A lone tyrosine marks the binding site on this HPt domain-containing protein from Ferruginibacter, a largely helical surface where hydrophobic side chains mix with polar and charged ones. The starting design is a helical minibinder of 89 residues. All structures and binding effects described here come from computation, and none from experiment.

Target sequence: MYEAPITIDLSYLYSLTGGDKTFEHMLLTSTVMEVDIMVSGLKAAWESEEPAGIRKYAHSLVSVSAIAGMQQVEGWSRIIDQDFADGKFHPELTELVDNIIASWPAAKSQLEAVIADATSEAGISD

Starting binder sequence: MTVKEALEKYLGLLERVAALGEESSFEESIDVANVVNIIHSRIAKLDGFSQEIKDRLEDVEEKLLHPEESDPNDILDELIEIVRDMIAA

Modelled complex:
């Protein structure tokens, strides 16, 4: 299984937070937790060949990926969401599912580093 | 961060997105639906609010499941009012 490297671009998130590091920390932390759950759910649903579960988690991943700056994951998730709207299992989409799953550990580490930086700046008030 | 402080941050973001949607300088990459989905999912998990508020959050959830039937800007306005009421509670 190949890793699927992705680029994370947080300019969208930064425009939303407007330089508020406490809010940036809150938003990113919640987003990382949700993506973790959604990727795990997608993997489980894919392994069980459950179309409803696959679509549910792919659908949820679209918006959280956009906020997290993961445009490739957003795009892959949107395709999966569309193809499972018919309620059927589509094994030909395995590469897209694998890309999402394989890309998350490295992306998570990058986001956690950003969270650590935001925590340090927010903690200045101590 | 307290629940009320978190809700105030979410309200500020929602109001900023609503205001910025009217400005030509705002990046077209901001998808109102994405912001609404994220904030809705997070506040819907909060405990300690009335059934009336919970029912309104469920109504928003239903609209988010059928995006072809609702304008994201209308959902944004509705969510702003819900969050205001949550803060006032």
């Amino acid at each position: 299984m190949y890793e699927a490297p992705i680029t994370i671009d947080l300019s969208y998130l930064y425009s939303l937070t407007g330089g508020d590091k406490t809010f940036e920390h809150m938003l990113l932390t919640s987003t990382v937790m949700e993506v973790d759950i959604m990727v795990s759910g997608l993997k489980a649903a894919w392994e069980s060949e459950e179309p409803a579960g696959i679509r549910k988690y792919a659908h949820s991943l679209v918006s959280v990926s956009a906020i997290a700056g993961m445009q490739q994951v957003e795009g892959w998730s949107r395709i999966i969401d569309q193809d499972f709207a018919d309620g059927k299992f589509h094994p030909e989409l395995t590469e897209l599912v694998d890309n999402i799953i394989a890309s998350w550990p490295a992306a998570k580490s990058q986001l956690e580093a950003v969270i650590a930086d935001a925590t340090s700046e927010a903690g200045i008030s101590d | 961060m307290t629940v009320k402080e978190a809700l105030e941050k979410y309200l500020g973001l929602l109001e900023r997105v609503a205001a910025l949607g009217e400005e030509s300088s705002f990046e077209e990459s901001i998808d109102v639906a994405n912001v609404v989905n994220i904030i809705h999912s997070r506040i819907a998990k909060l405990d300690g609010f009335s059934q009336e508020i919970k029912d309104r959050l469920e109504d928003v959830e239903e609209k988010l499941l059928h995006p072809e039937e609702s304008d994201p800007n209308d959902i944004l306005d509705e969510l702003i009012e819900i969050v205001r009421d949550m803060i006032a509670a």

Each variant is built from and compared with the parent sequence, meaning the best design up to that point. Swapped residues always belong to the binder.

## Variant 1

Leu13 to Gln is paired with Lys45 to Asp. In the parent sequence, Leu13 rests against target Leu16 and Phe23 from the first helix, while Lys45, in a loop, forms a salt bridge with target Glu34. The pair is predicted to be deleterious, and no reliable binding mode emerges. A polar group in a hydrophobic patch, an acid facing an acid, or both could be responsible.

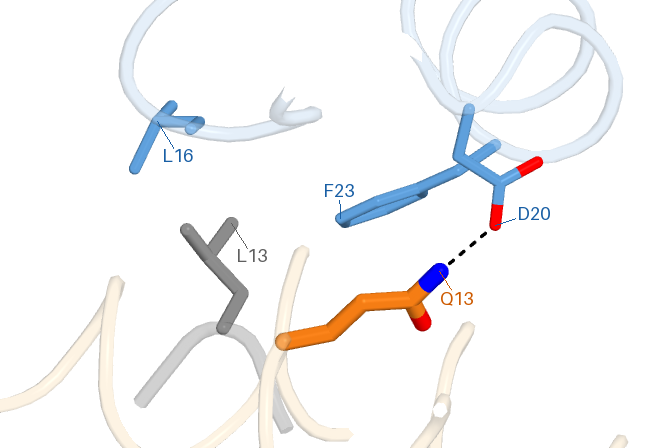
Leu13 to Gln near target Leu16, Asp20 and Phe23, with the old side chain in gray, the new one in orange and target residues in blue. The close-ups each come from a single predicted structure, whose polar contacts are dashed; a bond that most other predictions lack is treated as absent in the text.

## Variant 2

Lys9 to Trp replaces a first-helix residue that pairs with target Asp20 and lies along Phe23 and Met26. The modelled interface deteriorates, leaving the binder's placement uncertain. Lysine offers both a greasy stem and a charged tip, and tryptophan probably fits less well because it adds bulk without the charge.

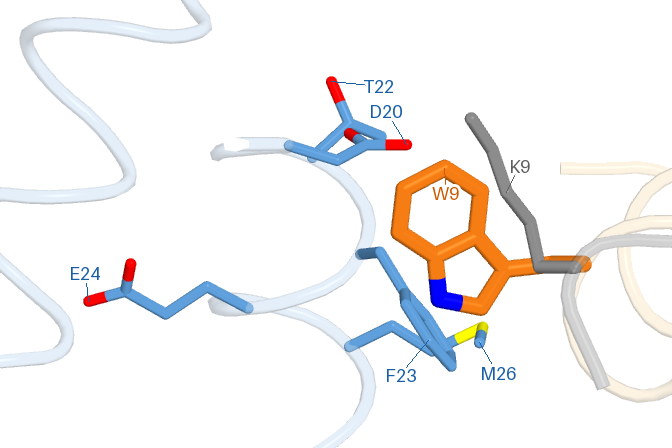
Lys9 to Trp, overlaid on the earlier pose, with target Asp20, Phe23 and Met26.

## Variant 3

Arg16 to Tyr comes with Arg42 to Gln. Arg16, on the first helix, hydrogen-bonds to the backbone of target Leu16. Arg42, on the second, touches target Ser30, hydrogen-bonds to Thr31 and makes a salt bridge with Glu34. This variant is predicted to bind more weakly and has no dependable pose. Losing either arginine could explain it.

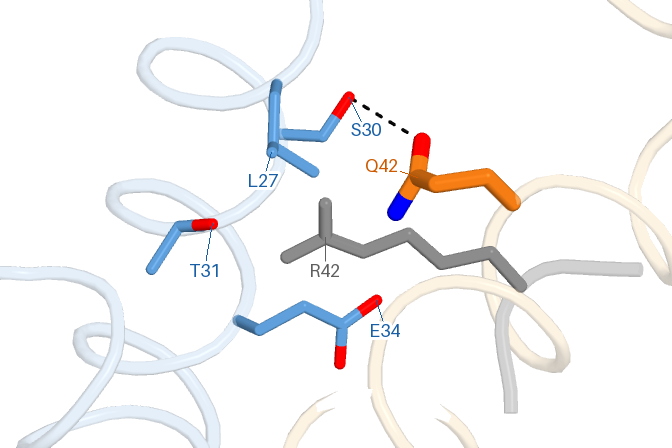
Arg42 to Gln beside target Ser30, Thr31 and Glu34.

## Variant 4

Arg16 to Asp alone reverses the charge of the residue that reaches the target Leu16 backbone. The swap is predicted to be deleterious, and the complex cannot be modelled with confidence. Aspartate is short and cannot donate a hydrogen bond to a backbone carbonyl, which may be the difficulty.

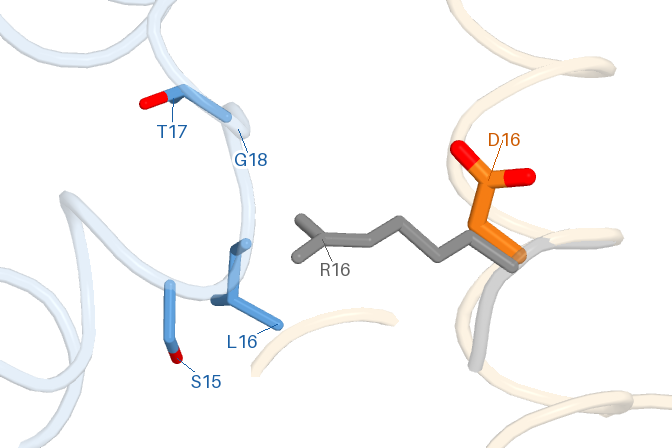
Arg16 to Asp with target Ser15, Leu16, Thr17 and Gly18.

## Variant 5

Tyr10 to Leu changes a first-helix ring that lies against target Phe23 and Met26. The modelled interface deteriorates, with no trustworthy arrangement of the chains. In this parent sequence, the smaller leucine may cover too little of the hydrophobic patch.

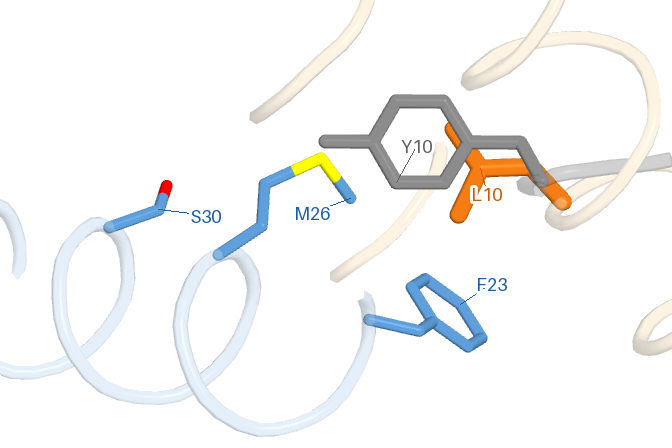
Tyr10 to Leu near target Phe23, Met26 and Ser30.

## Variant 6

Met1 to Gln accompanies Arg16 to Tyr. Met1, at the tip of the chain, touches target Met26, and Arg16 bonds to the target Leu16 backbone. Weaker binding is predicted, and the docking is uncertain. Both variants carrying Tyr16 fare poorly, although neither separates it from its companion swap.

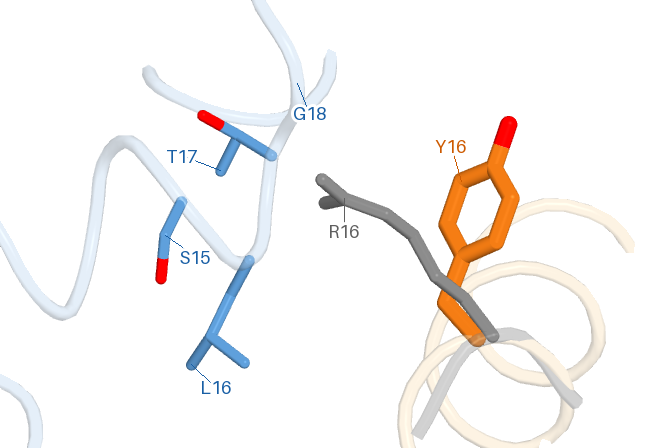
Arg16 to Tyr, overlaid on the earlier pose, with target Ser15, Leu16 and Thr17.

## Variant 7

Lys9 to Asp and Arg16 to Asn replace the first-helix partners of target Asp20 and the target Leu16 backbone, respectively. Together they are predicted to be deleterious, yielding no credible pose. Asp9 could repel target Asp20, and Asn16 may be too short to reach the backbone.

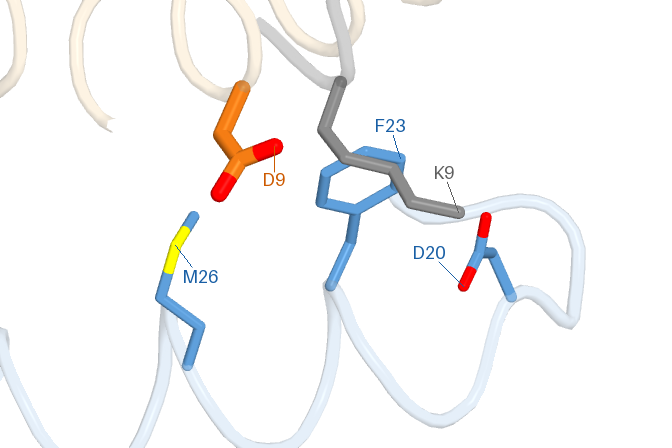
Lys9 to Asp beside target Asp20, Phe23 and Met26.

## Variant 8

Asp31 to Phe and Asn34 to Thr both fall on the second helix. The backbone of Asp31 hydrogen-bonds to target Tyr12, and Asn34 sits against target Ser63 and Ala66. The modelled interface deteriorates and its geometry becomes unreliable. A large ring or a branched threonine might crowd this spot, but their effects cannot be separated.

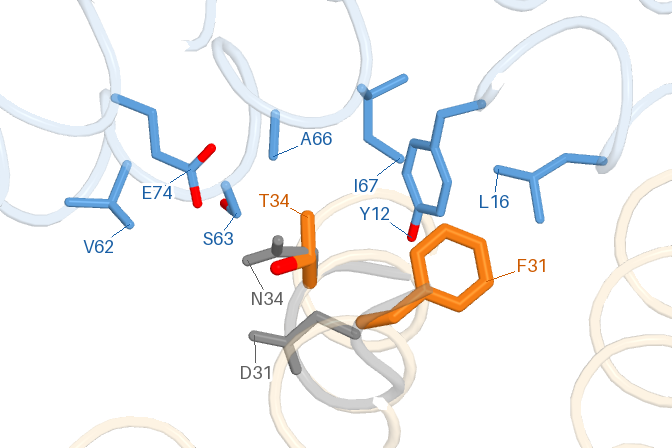
Asp31 to Phe and Asn34 to Thr, overlaid on the earlier pose, with target Tyr12, Ser63 and Ala66.

## Variant 9

Asp31 to Trp alone alters the residue whose backbone bonds to target Tyr12. The variant is predicted to bind more weakly, without a well-defined pose. A backbone bond needs no particular side chain, so the likelier cause is aromatic bulk or lost charge, which also fits the phenylalanine result.

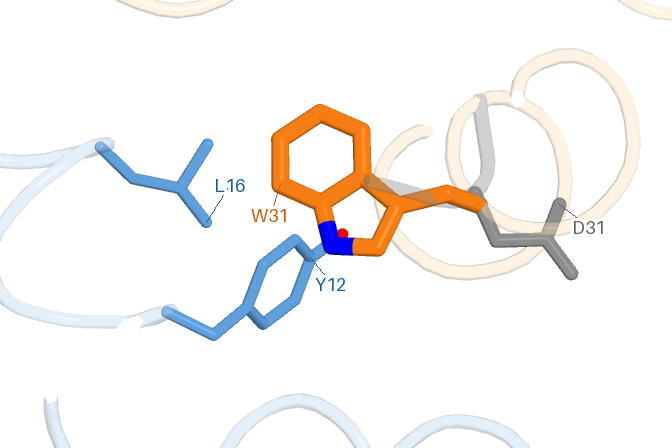
Asp31 to Trp, overlaid on the earlier pose, with target Tyr12 and Leu16.

## Variant 10

Arg16 to Ile puts a hydrophobic residue in place of the hydrogen-bond donor to target Leu16. This is predicted to be deleterious, and the binder finds no convincing position. With acidic, amide, aromatic and aliphatic replacements all in weaker variants, arginine's long reach and donor groups appear to matter.

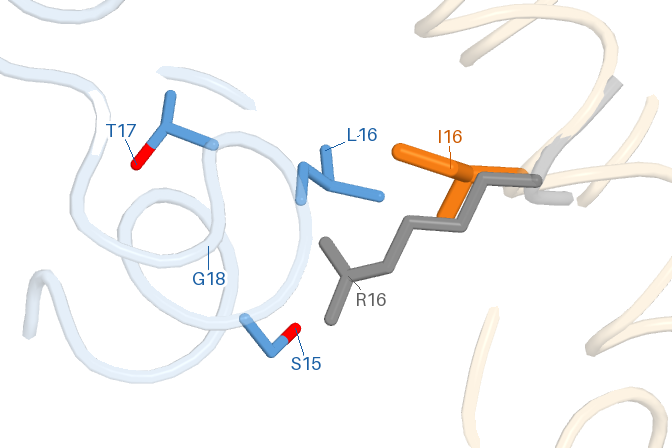
Arg16 to Ile, overlaid on the earlier pose, with target Ser15, Leu16 and Thr17.

## Variant 11

Val35 to Tyr enlarges a second-helix residue that touches only target Leu16. The modelled interface improves, and this becomes the parent sequence. Tyr35 reaches target Tyr12, Leu16 and Ile67, probably filling hydrophobic space that valine leaves open. Binder Arg16, Val17 and Leu20 gain contacts too. The Asp31 backbone bond, the Arg42 contact with target Ser30 and the Lys45 salt bridge all disappear, so none seems essential.

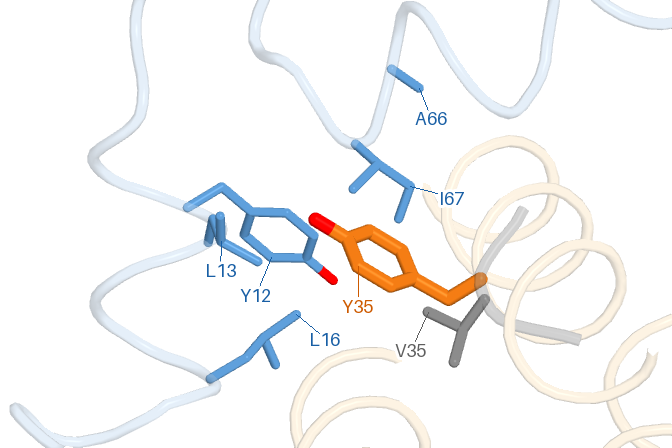
Val35 to Tyr among target Tyr12, Leu13, Leu16, Ala66 and Ile67.

## Variant 12

Ser29 to Lys, on the second helix, joins Leu65 to Glu, on the third. Neither old residue has a persistent target contact. The variant is predicted to bind much more tightly, and both swaps carry forward.

The binder shifts, and the Glu65 backbone hydrogen-bonds to target Arg55, while Lys29 stays clear of the target. Binder Ala6 meets target Met26, Glu28 meets Tyr12, and Asp31 hydrogen-bonds to Ser63. The packing just gained by binder Arg16, Val17 and Leu20 is lost. The benefit may come from the repositioning, but neither swap can be credited alone.

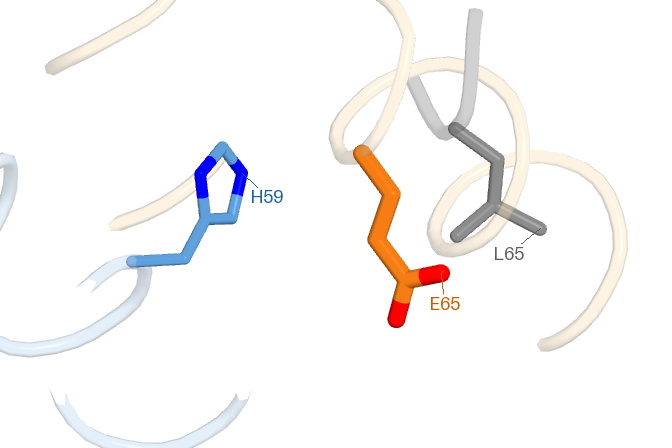
Leu65 to Glu near target His59.

## Variant 13

Glu28 to Trp is combined with His66 to Gln. Glu28, on the second helix, leans on target Tyr12 and hydrogen-bonds to it, while the loop residue His66 only grazes target Arg55. The modelled interface deteriorates sharply, and no reliable pose remains. Disrupting the Tyr12 bond is a plausible cause, though Gln66 may contribute.

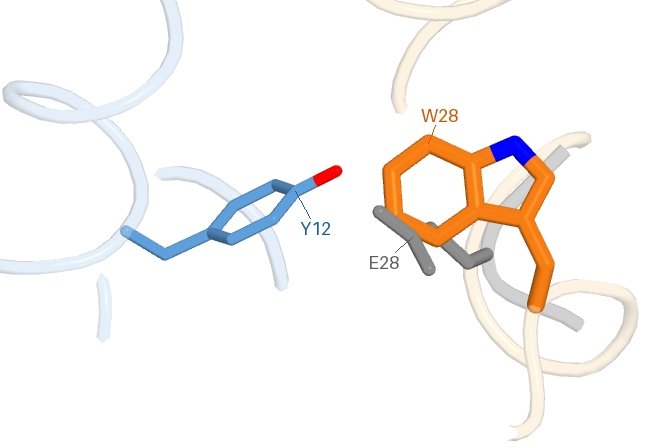
Glu28 to Trp, overlaid on the earlier pose, with target Tyr12.

## Variant 14

Tyr10 to Leu returns, now with Phe49 to Met. Here Tyr10 touches target Phe23, Met26 and Leu27, whereas Phe49, in a loop, has no lasting target contact. The pair is predicted to be beneficial and enters the parent sequence.

Leu10 keeps only Phe23, and Met49 remains off the interface. Binder Arg42 gains packing with target Ser30 and Glu34, and Ile43 takes up a Met26 contact as Ala6 loses one. A smaller residue may let the second helix settle closer. Since leucine alone is deleterious in the starting design, its value seems to depend on the shifted pose or on Met49.

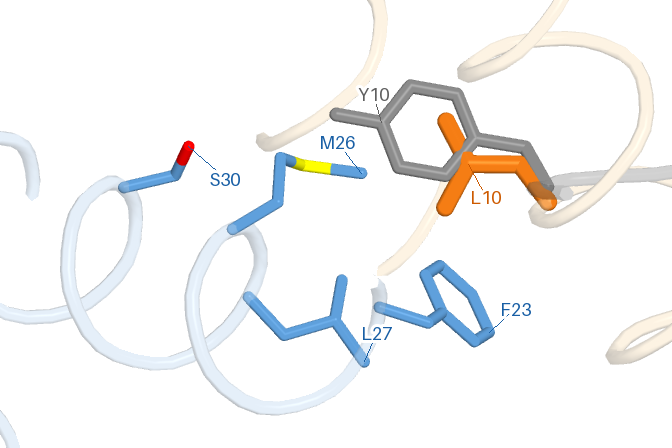
Tyr10 to Leu with target Phe23, Met26, Leu27 and Ser30.

## Variant 15

Asn34 to Met comes with Gln51 to Glu. Asn34 now hydrogen-bonds to target Ser63, while Gln51, on the third helix, makes no regular contact. Much weaker binding is predicted. The binder moves, placing Met34 against target Ser30 and Glu34, with Glu51 still unengaged. Asp31 loses a salt bridge with target Arg78, and Arg42 loses its packing with Ser30 and Met33. Asn34 may help align the helix, although its swap is not isolated.

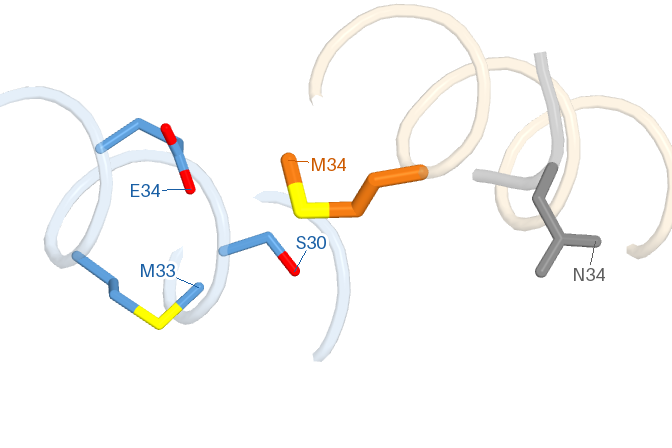
Asn34 to Met near target Ser30, Met33 and Glu34, with the old binder overlaid on the new pose.

## Variant 16

Pro72 to Leu and Leu76 to Phe change fourth-helix residues that make no sustained contact with the target. They are predicted to be deleterious. Neither new residue engages the target, yet the salt bridge from Asp31 to target Arg78 is lost. Direct contacts do not explain this, and altered packing within the binder is one possibility.

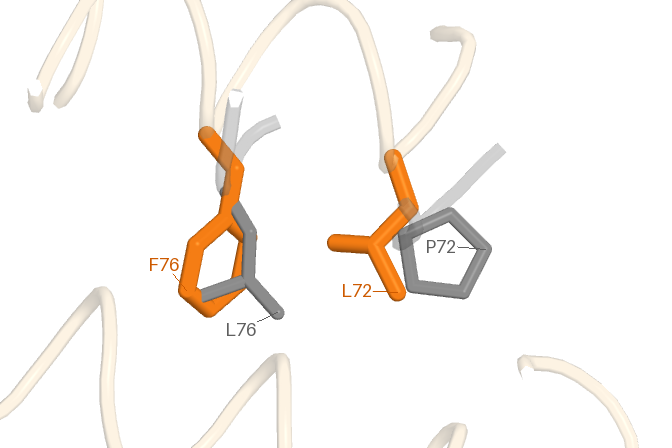
Pro72 to Leu and Leu76 to Phe, with no target residue close enough to show.

## Variant 17

Arg16 to Phe is paired with Arg42 to Phe. Arg16 still bonds to the target Leu16 backbone, and Arg42 runs along target Ser30 and Met33 to its salt bridge with Glu34. The variant is predicted to bind far more weakly and cannot be placed with confidence. Phenylalanine can make neither polar interaction, which probably outweighs any packing it offers.

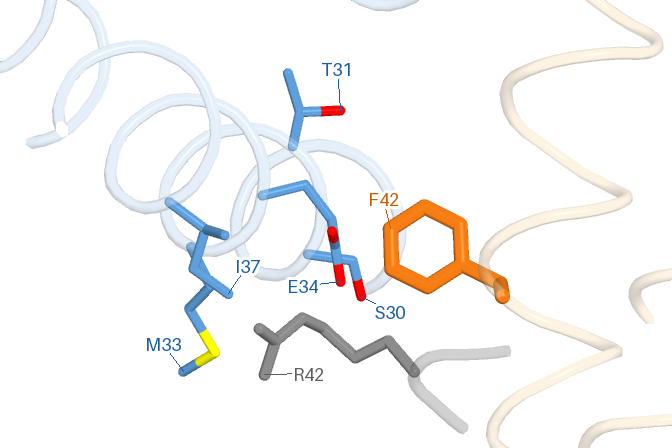
Arg42 to Phe, overlaid on the earlier pose, with target Ser30, Met33 and Glu34.

## Variant 18

Ile39 to Asn changes a second-helix residue resting on target Ser30. The modelled interface deteriorates, so the parent sequence stands. Asn39 does hydrogen-bond to Ser30, and binder Ala6 regains target Met26. The new bond probably fails to repay the lost hydrophobic packing and the cost of stripping water from an amide.

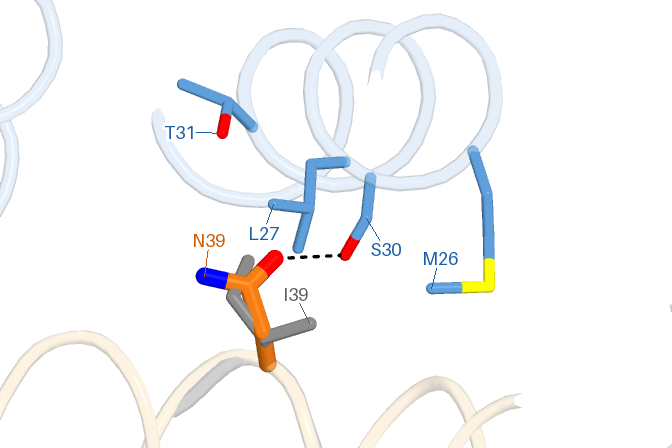
Ile39 to Asn among target Met26, Leu27, Ser30 and Thr31.

## The resulting design

Variant 14 is the best overall, carrying Tyr10 to Leu, Ser29 to Lys, Val35 to Tyr, Phe49 to Met and Leu65 to Glu. It is predicted to bind much more tightly than the starting design, with a confidently modelled interface.

Final binder sequence: MTVKEALEKLLGLLERVAALGEESSFEEKIDVANYVNIIHSRIAKLDGMSQEIKDRLEDVEEKLEHPEESDPNDILDELIEIVRDMIAA

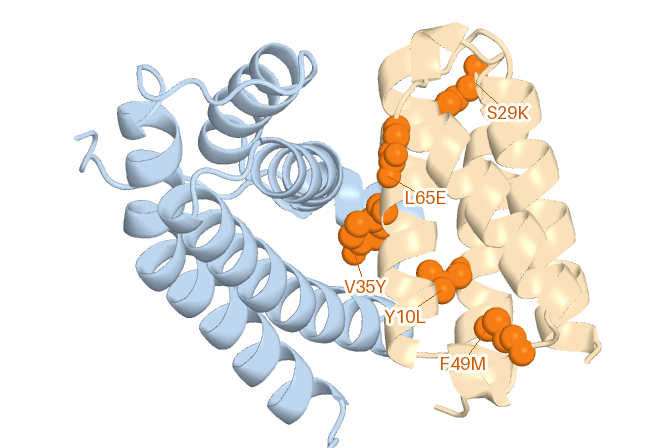
The final complex, with the target in pale blue, the binder in pale orange and the side chains that differ from the start as orange spheres.

## What this target wants

The predictions favor a hydrophobic center with polar anchors around it. Binder position 35 suits tyrosine, which in the final model lies among target Leu13, Leu27, Val64 and Ile67 and hydrogen-bonds to Thr31. Nonpolar Leu10 and Leu13 on the binder cover target Phe23, though the preferred size at position 10 depends on context. Position 39 favors a hydrophobic side chain even opposite a serine.

Long, basic side chains are favored at position 9, facing target Asp20, and position 16, facing the target Leu16 backbone. Evidence from paired swaps also supports keeping binder Arg42 for target Glu34, Glu28 for target Tyr12 and Asn34 for target Ser63. Binder Asp31 links target Ser63 and Arg78, while the Glu65 backbone reaches target Arg55.

The predictions discourage trading these polar anchors for aromatic rings or reversing their charges. They also favor checking swaps away from the interface, since these can accompany changes in the contacts that hold the complex together.